Biochemist: What surface does this minibinder cover on its target, the DUF2795 domain-containing protein from Archangium?

Target: MGGPAPLAQPLHKALLGAVFPLSTEQLVLLARENEAPSVVLSLLGNLAPREFESLDAVQHALESQARETEEPTEPSLTPMPHR

Starting binder: SLRREARRLVMQIRREGPEEAYRVALAKFERAERAEGAEAEELYERTIRWAEIILDGVPAARNN

The predicted pose of the binder on its target:
């Protein structure tokens, strides 16, 4: 459960009762007051500032962001400079 | 008091907001009602903060 697996249920619970449109800042505040897990709060807080028209838009943005963070799972260091 | 302010905002959501928002707001308020002392005060504050954000998004409530 700690991975970036499907966020639909945790996100829906975190924003239960929300009235859209909502900004990124408002999403974090609402989720915090709904006791969302810290991973959800961090993912919402990393979204670019914008207004979201729906929960689906938020979920889509989070899924896009999660793919970006998974790409460099363990880069061996690119060549340390040995000059 | 924080209790009175929280109740007022919950009832405003009941009048002005969607039913799901009211059910969530009421559940938060009732949790605060079951708590005591500093915990109850904190829970009322959380209810107030949540409700204010909800009401800011409801057009009728913004005519206040």

Structural biologist: Its second and third helices cover a largely nonpolar target loop, Leu16 to Leu22, and a helix running past Leu29 and Leu30 into a polar patch, Arg32 to Glu35. All structures and outcomes here are computed, with nothing measured at the bench.

Biochemist: Call the best design so far the parent. How does the binder mutant W50F/A61R fare?

Structural biologist: Predicted binding is improved, and it becomes the parent. In helix 3, Trp50 lies against target Gly17, Leu30 and Glu33 and hydrogen-bonds to Asn34, whereas Phe50 keeps only Leu30. Binder Ile54 trades target Leu30 for Val19, and binder Glu20 loosens from Gly17. Position 61 makes no lasting contact either way. The smaller ring may let the helix settle differently, but neither replacement is isolated.

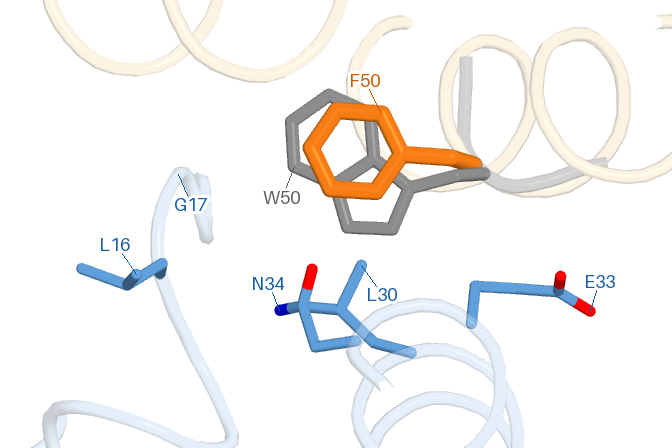
W50F, with the old side chain gray, the new one orange, and target Gly17, Leu30, Glu33 and Asn34 blue. Only one of the repeated predictions is pictured each time, with dashes for its possible hydrogen bonds; the text goes by what most predictions agree on, which may be fewer bonds.

Biochemist: What about I54P?

Structural biologist: It is predicted to be severely damaging. Ile54 rests on target Ala18 and Val19, and with proline the binder has no reliable placement. Proline probably both removes that packing and distorts helix 3.

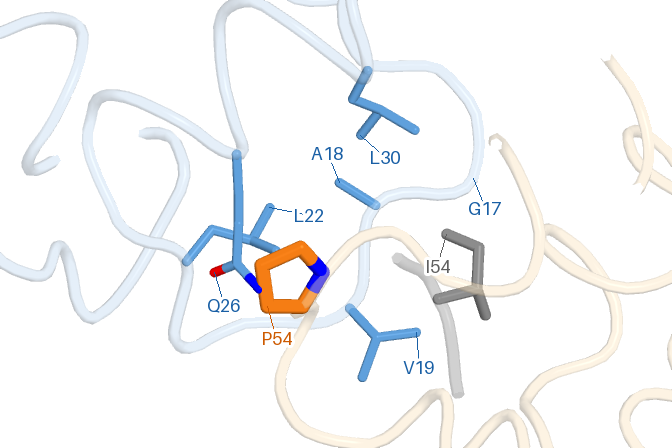
I54P overlaid on the parent's pose, near target Ala18, Val19 and Leu30.

Biochemist: And E20F/R46W?

Structural biologist: That mutant is expected to be a much weaker binder, with no trustworthy bound structure. Binder Glu20, in helix 2, only grazes the target, but Arg46, in helix 3, hydrogen-bonds to the backbone of target Arg32 and forms salt bridges with Glu33 and Glu35. Losing that charge is a plausible cause, though Phe20 may contribute.

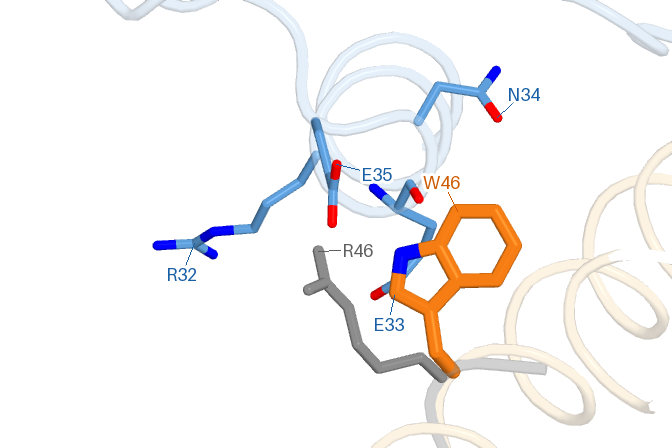
R46W overlaid on the parent's pose, beside target Arg32, Glu33 and Glu35.

Biochemist: What does R31K do?

Structural biologist: It is expected to hurt. At this helix 2 position, arginine and lysine both merely brush target Glu35, so the contacts don't explain the difference.

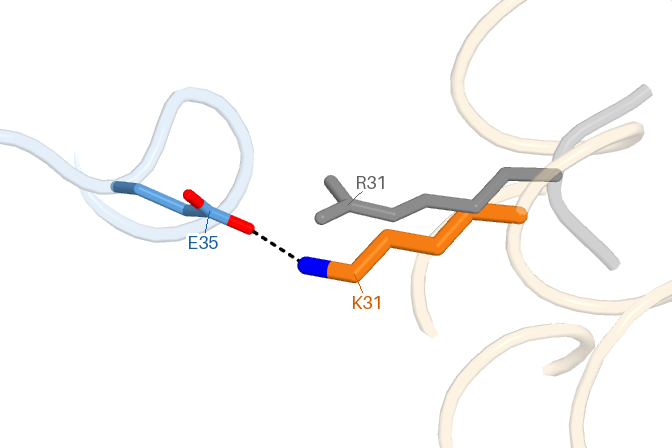
R31K with target Glu35.

Biochemist: How about A21S/I53K?

Structural biologist: Predicted binding is sharply reduced, and the docking becomes uncertain. In the parent, Ala21 of helix 2 touches target Gly17, while Ile53 of helix 3 covers Leu29 and Leu30. Both replacements put polar groups into nonpolar contacts, where shedding water is probably costly.

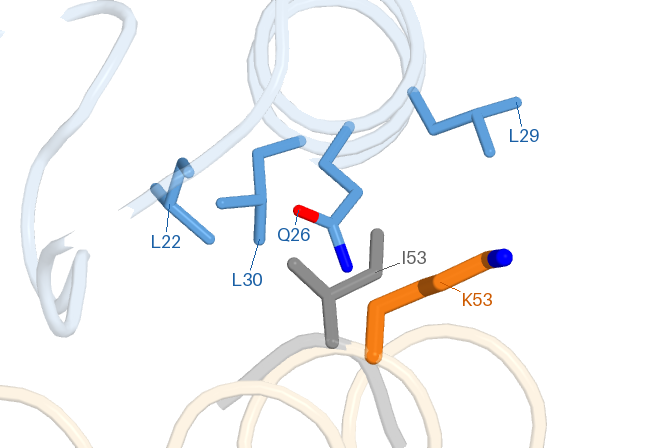
I53K with target Gln26, Leu29 and Leu30.

Biochemist: And E42Y?

Structural biologist: It is expected to hurt badly, and no convincing complex emerges. Glu42, in helix 3, has no persistent target contact, so the interface offers no direct explanation.

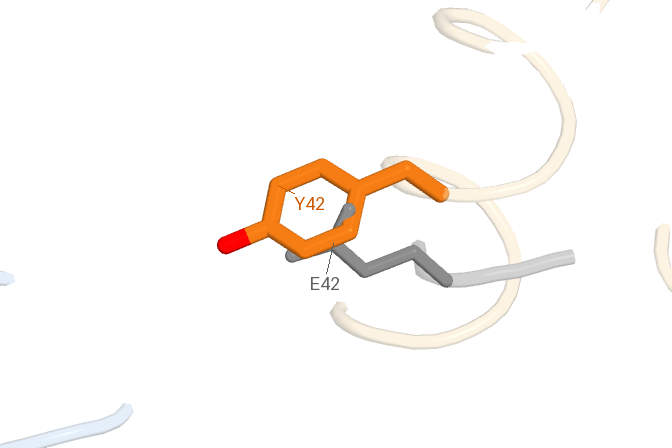
E42Y, with no target residue near enough to show.

Biochemist: What happens with R46Y?

Structural biologist: This replacement is predicted to be highly damaging, leaving the binder without a dependable position. Tyrosine cannot reproduce arginine's salt bridges to target Glu33 and Glu35, which suggests that this acidic patch needs a positive partner.

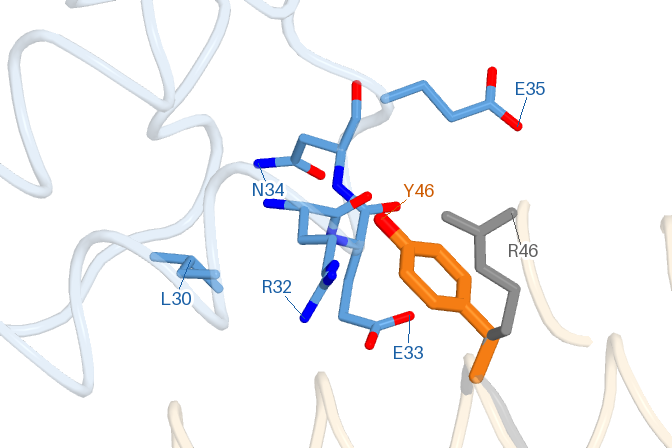
R46Y overlaid on the parent's pose, with target Arg32, Glu33 and Glu35.

Biochemist: What about D56S/G57A?

Structural biologist: It is expected to be a stronger binder, and both replacements carry forward. Ser56 keeps the hydrogen bond that Asp56 makes to target Gln26. Gly57 only skims the target loop, whereas Ala57 sets a methyl group against Val19, and binder Val24 gains contact with Gly17. Alanine may add packing and steady helix 3, though removing the neighboring negative charge could also matter.

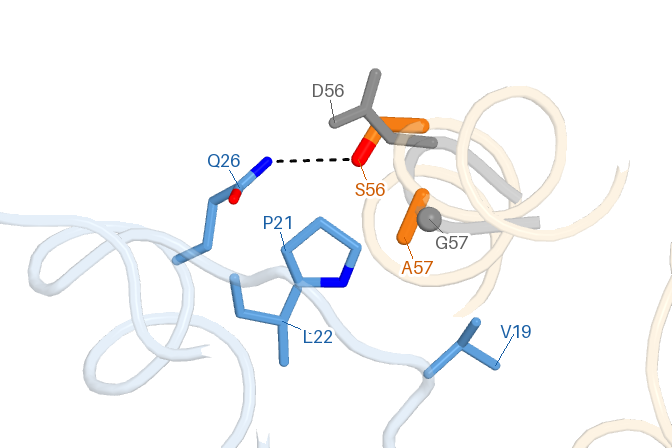
D56S/G57A with target Val19, Pro21, Leu22 and Gln26.

Biochemist: And R46Y/A57Y?

Structural biologist: Predicted binding is greatly reduced, with no credible arrangement of the two chains. The mutant gives up Arg46's salt bridge to target Glu33 and puts a large ring where Ala57 meets Val19. R46Y alone is already predicted to be very damaging, so this says little about Tyr57.

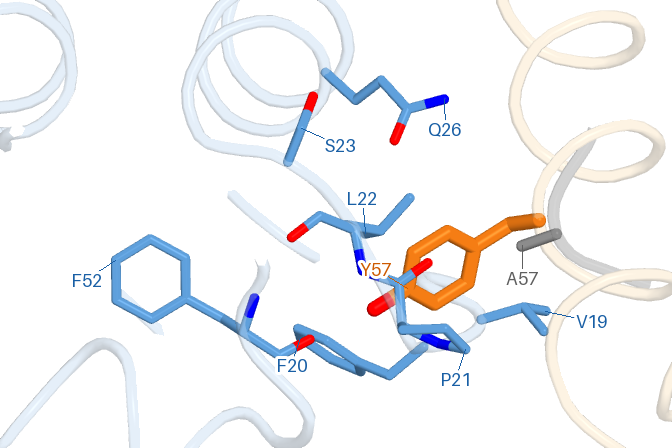
A57Y overlaid on the parent's pose, near target Val19, Phe20, Pro21 and Leu22.

Biochemist: How does A21L/A60G compare?

Structural biologist: It is expected to bind far more weakly, and its placement is unresolved. Binder Ala21 lightly touches target Gly17 and Val19, while Ala60 has no regular partner. Leucine might crowd the target loop, or glycine might loosen helix 3.

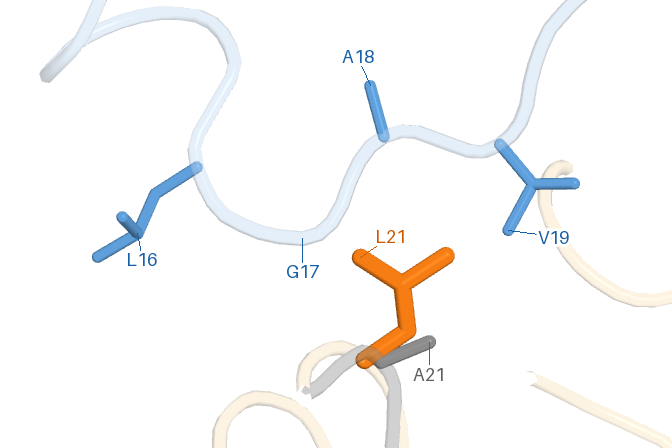
A21L overlaid on the parent's pose, beside target Leu16 through Val19.

Biochemist: What does I54F do?

Structural biologist: It is predicted to be very damaging, with no well-defined complex. Phenylalanine is nonpolar too, so the site against target Ala18 and Val19 seems to need isoleucine's size and shape, which neither an aromatic ring nor proline supplies.

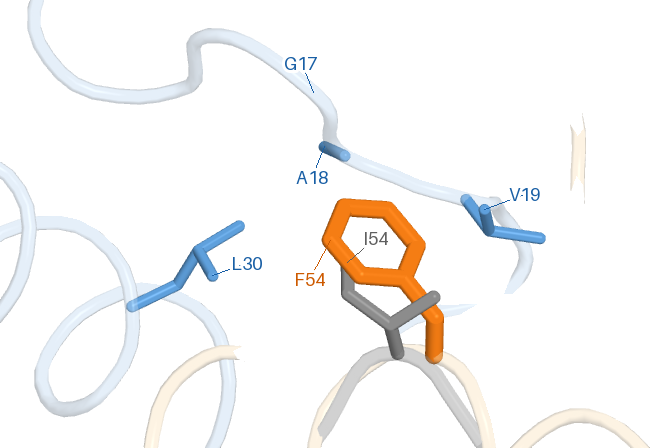
I54F overlaid on the parent's pose, with target Gly17, Ala18, Val19 and Leu30.

Biochemist: And P59R?

Structural biologist: It is predicted to be advantageous, making this mutant the parent. Neither residue contacts the target consistently. Elsewhere, binder Arg46 gains packing against target Glu33, and Ser56 loses its hydrogen bond to Gln26. The benefit may be indirect, perhaps from relieving helix 3 of a proline.

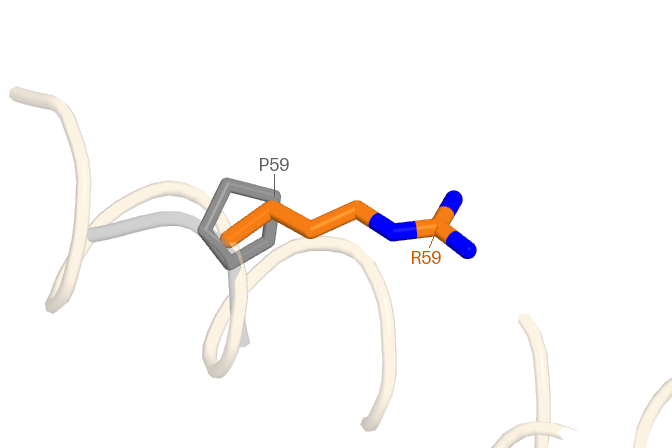
P59R, with no target residue within drawing distance.

Biochemist: How about R46H/F50V?

Structural biologist: The pair is expected to hurt considerably. His46 still touches target Glu33 but loses the salt bridges and the hydrogen bond to Arg32's backbone. Val50 retains contact with Leu30 and Glu33, yet binder Ile54 comes away from Ala18 and Val19. Histidine is shorter and mostly neutral, which fits a need for arginine here, although valine may share the blame.

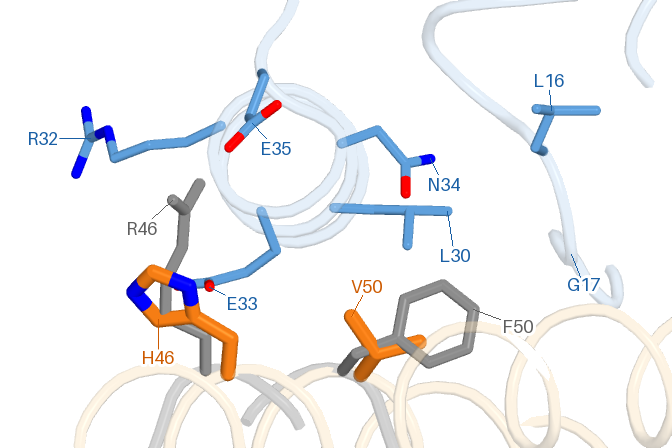
R46H/F50V with target Leu30, Arg32, Glu33 and Glu35.

Biochemist: What happens with R49Y?

Structural biologist: Predicted binding is much reduced. Arg49, in helix 3, lies along target Glu33 and forms a salt bridge with it. Tyrosine still touches Glu33 and also reaches Leu29, but the extra packing apparently cannot repay the lost charge pairing.

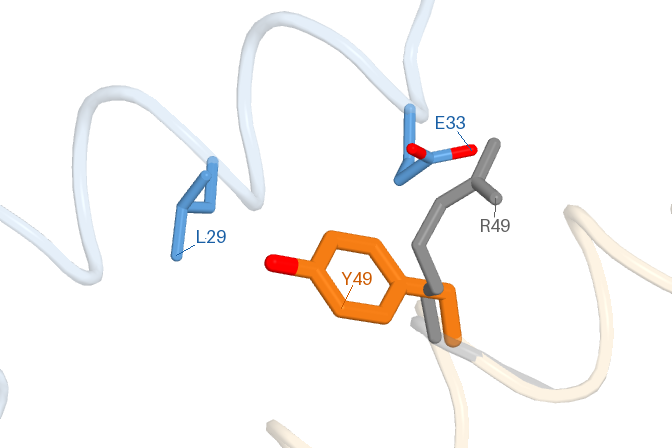
R49Y with target Leu29 and Glu33.

Biochemist: And K28S?

Structural biologist: This mutant is expected to be a far weaker binder. From helix 2, Lys28 hydrogen-bonds to target Asn34 and the backbone of Glu33. With serine the binder sits differently, and Ser28 only grazes target Gln26. Lysine's long reach probably helps fix the orientation.

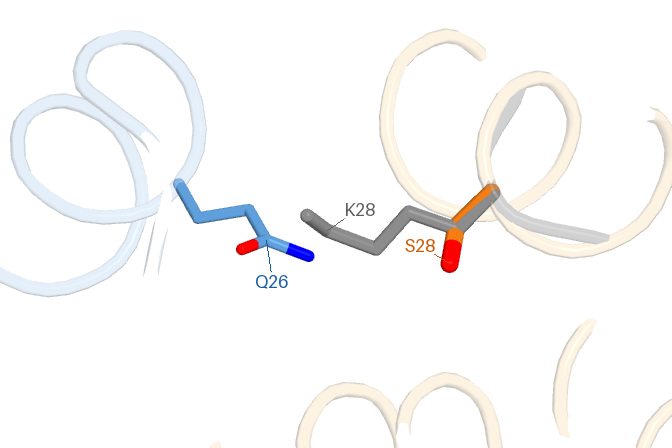
K28S near target Gln26, with the parent overlaid on the mutant's pose.

Biochemist: What about R31K/A57Y?

Structural biologist: It is predicted to be strongly damaging, and no reliable docking results. In this parent, Arg31 forms a salt bridge with target Glu35, and Ala57 rests on Val19. Lysine may reach less well, and tyrosine may crowd the loop. However, both Tyr57 mutants include a replacement expected to hurt by itself, so tyrosine's share remains unknown.

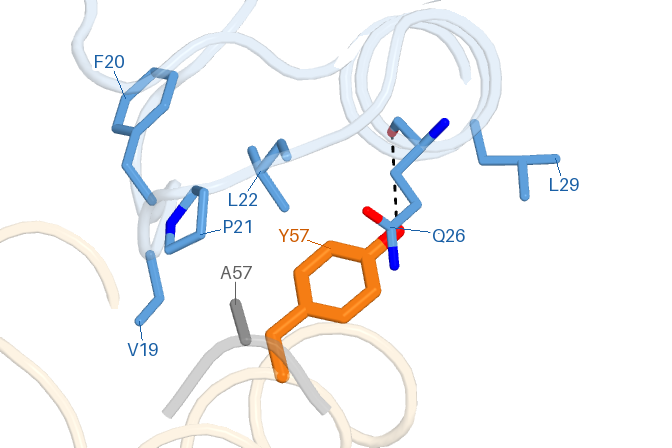
A57Y with target Val19, Pro21, Leu22 and Gln26.

Biochemist: Which design comes out best overall?

Structural biologist: The one carrying W50F/D56S/G57A/P59R/A61R. Its predicted binding is greatly improved over the start, and its interface is modelled with confidence.

Its sequence: SLRREARRLVMQIRREGPEEAYRVALAKFERAERAEGAEAEELYERTIRFAEIILSAVRARRNN

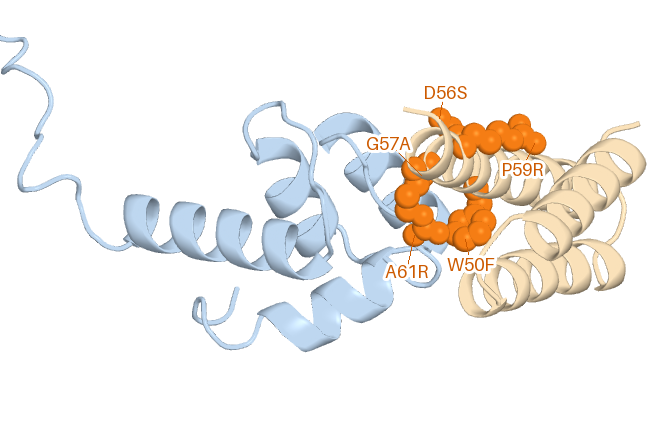
The whole final complex, with the target pale blue, the binder pale orange, and side chains that differ from the start as orange spheres.

Biochemist: So what does this target want from a binder?

Structural biologist: The predictions favor long, positive side chains facing the target's polar patch: binder Lys28 for Asn34 and the Glu33 backbone, Arg31 for Glu35, Arg49 for Glu33, and Arg46 for both glutamates and the Arg32 backbone.

Beside that, they favor closely fitted nonpolar groups. Binder Phe50 and Ile53 cover the target helix around Leu30, Val24 meets Leu16 and Gly17, and Pro18, Ile54, Ala57 and Val58 gather around target Val19.

They argue against trading Arg46 or Arg49 for aromatics, shortening Lys28 or Arg31, and putting proline or phenylalanine at binder position 54. Charge at 53 and bulk at 21 or 57 are also suspect, though seen only in paired replacements. Positions outside the interface deserve care too, since the predictions prefer glutamate to tyrosine at 42 and arginine to proline at 59.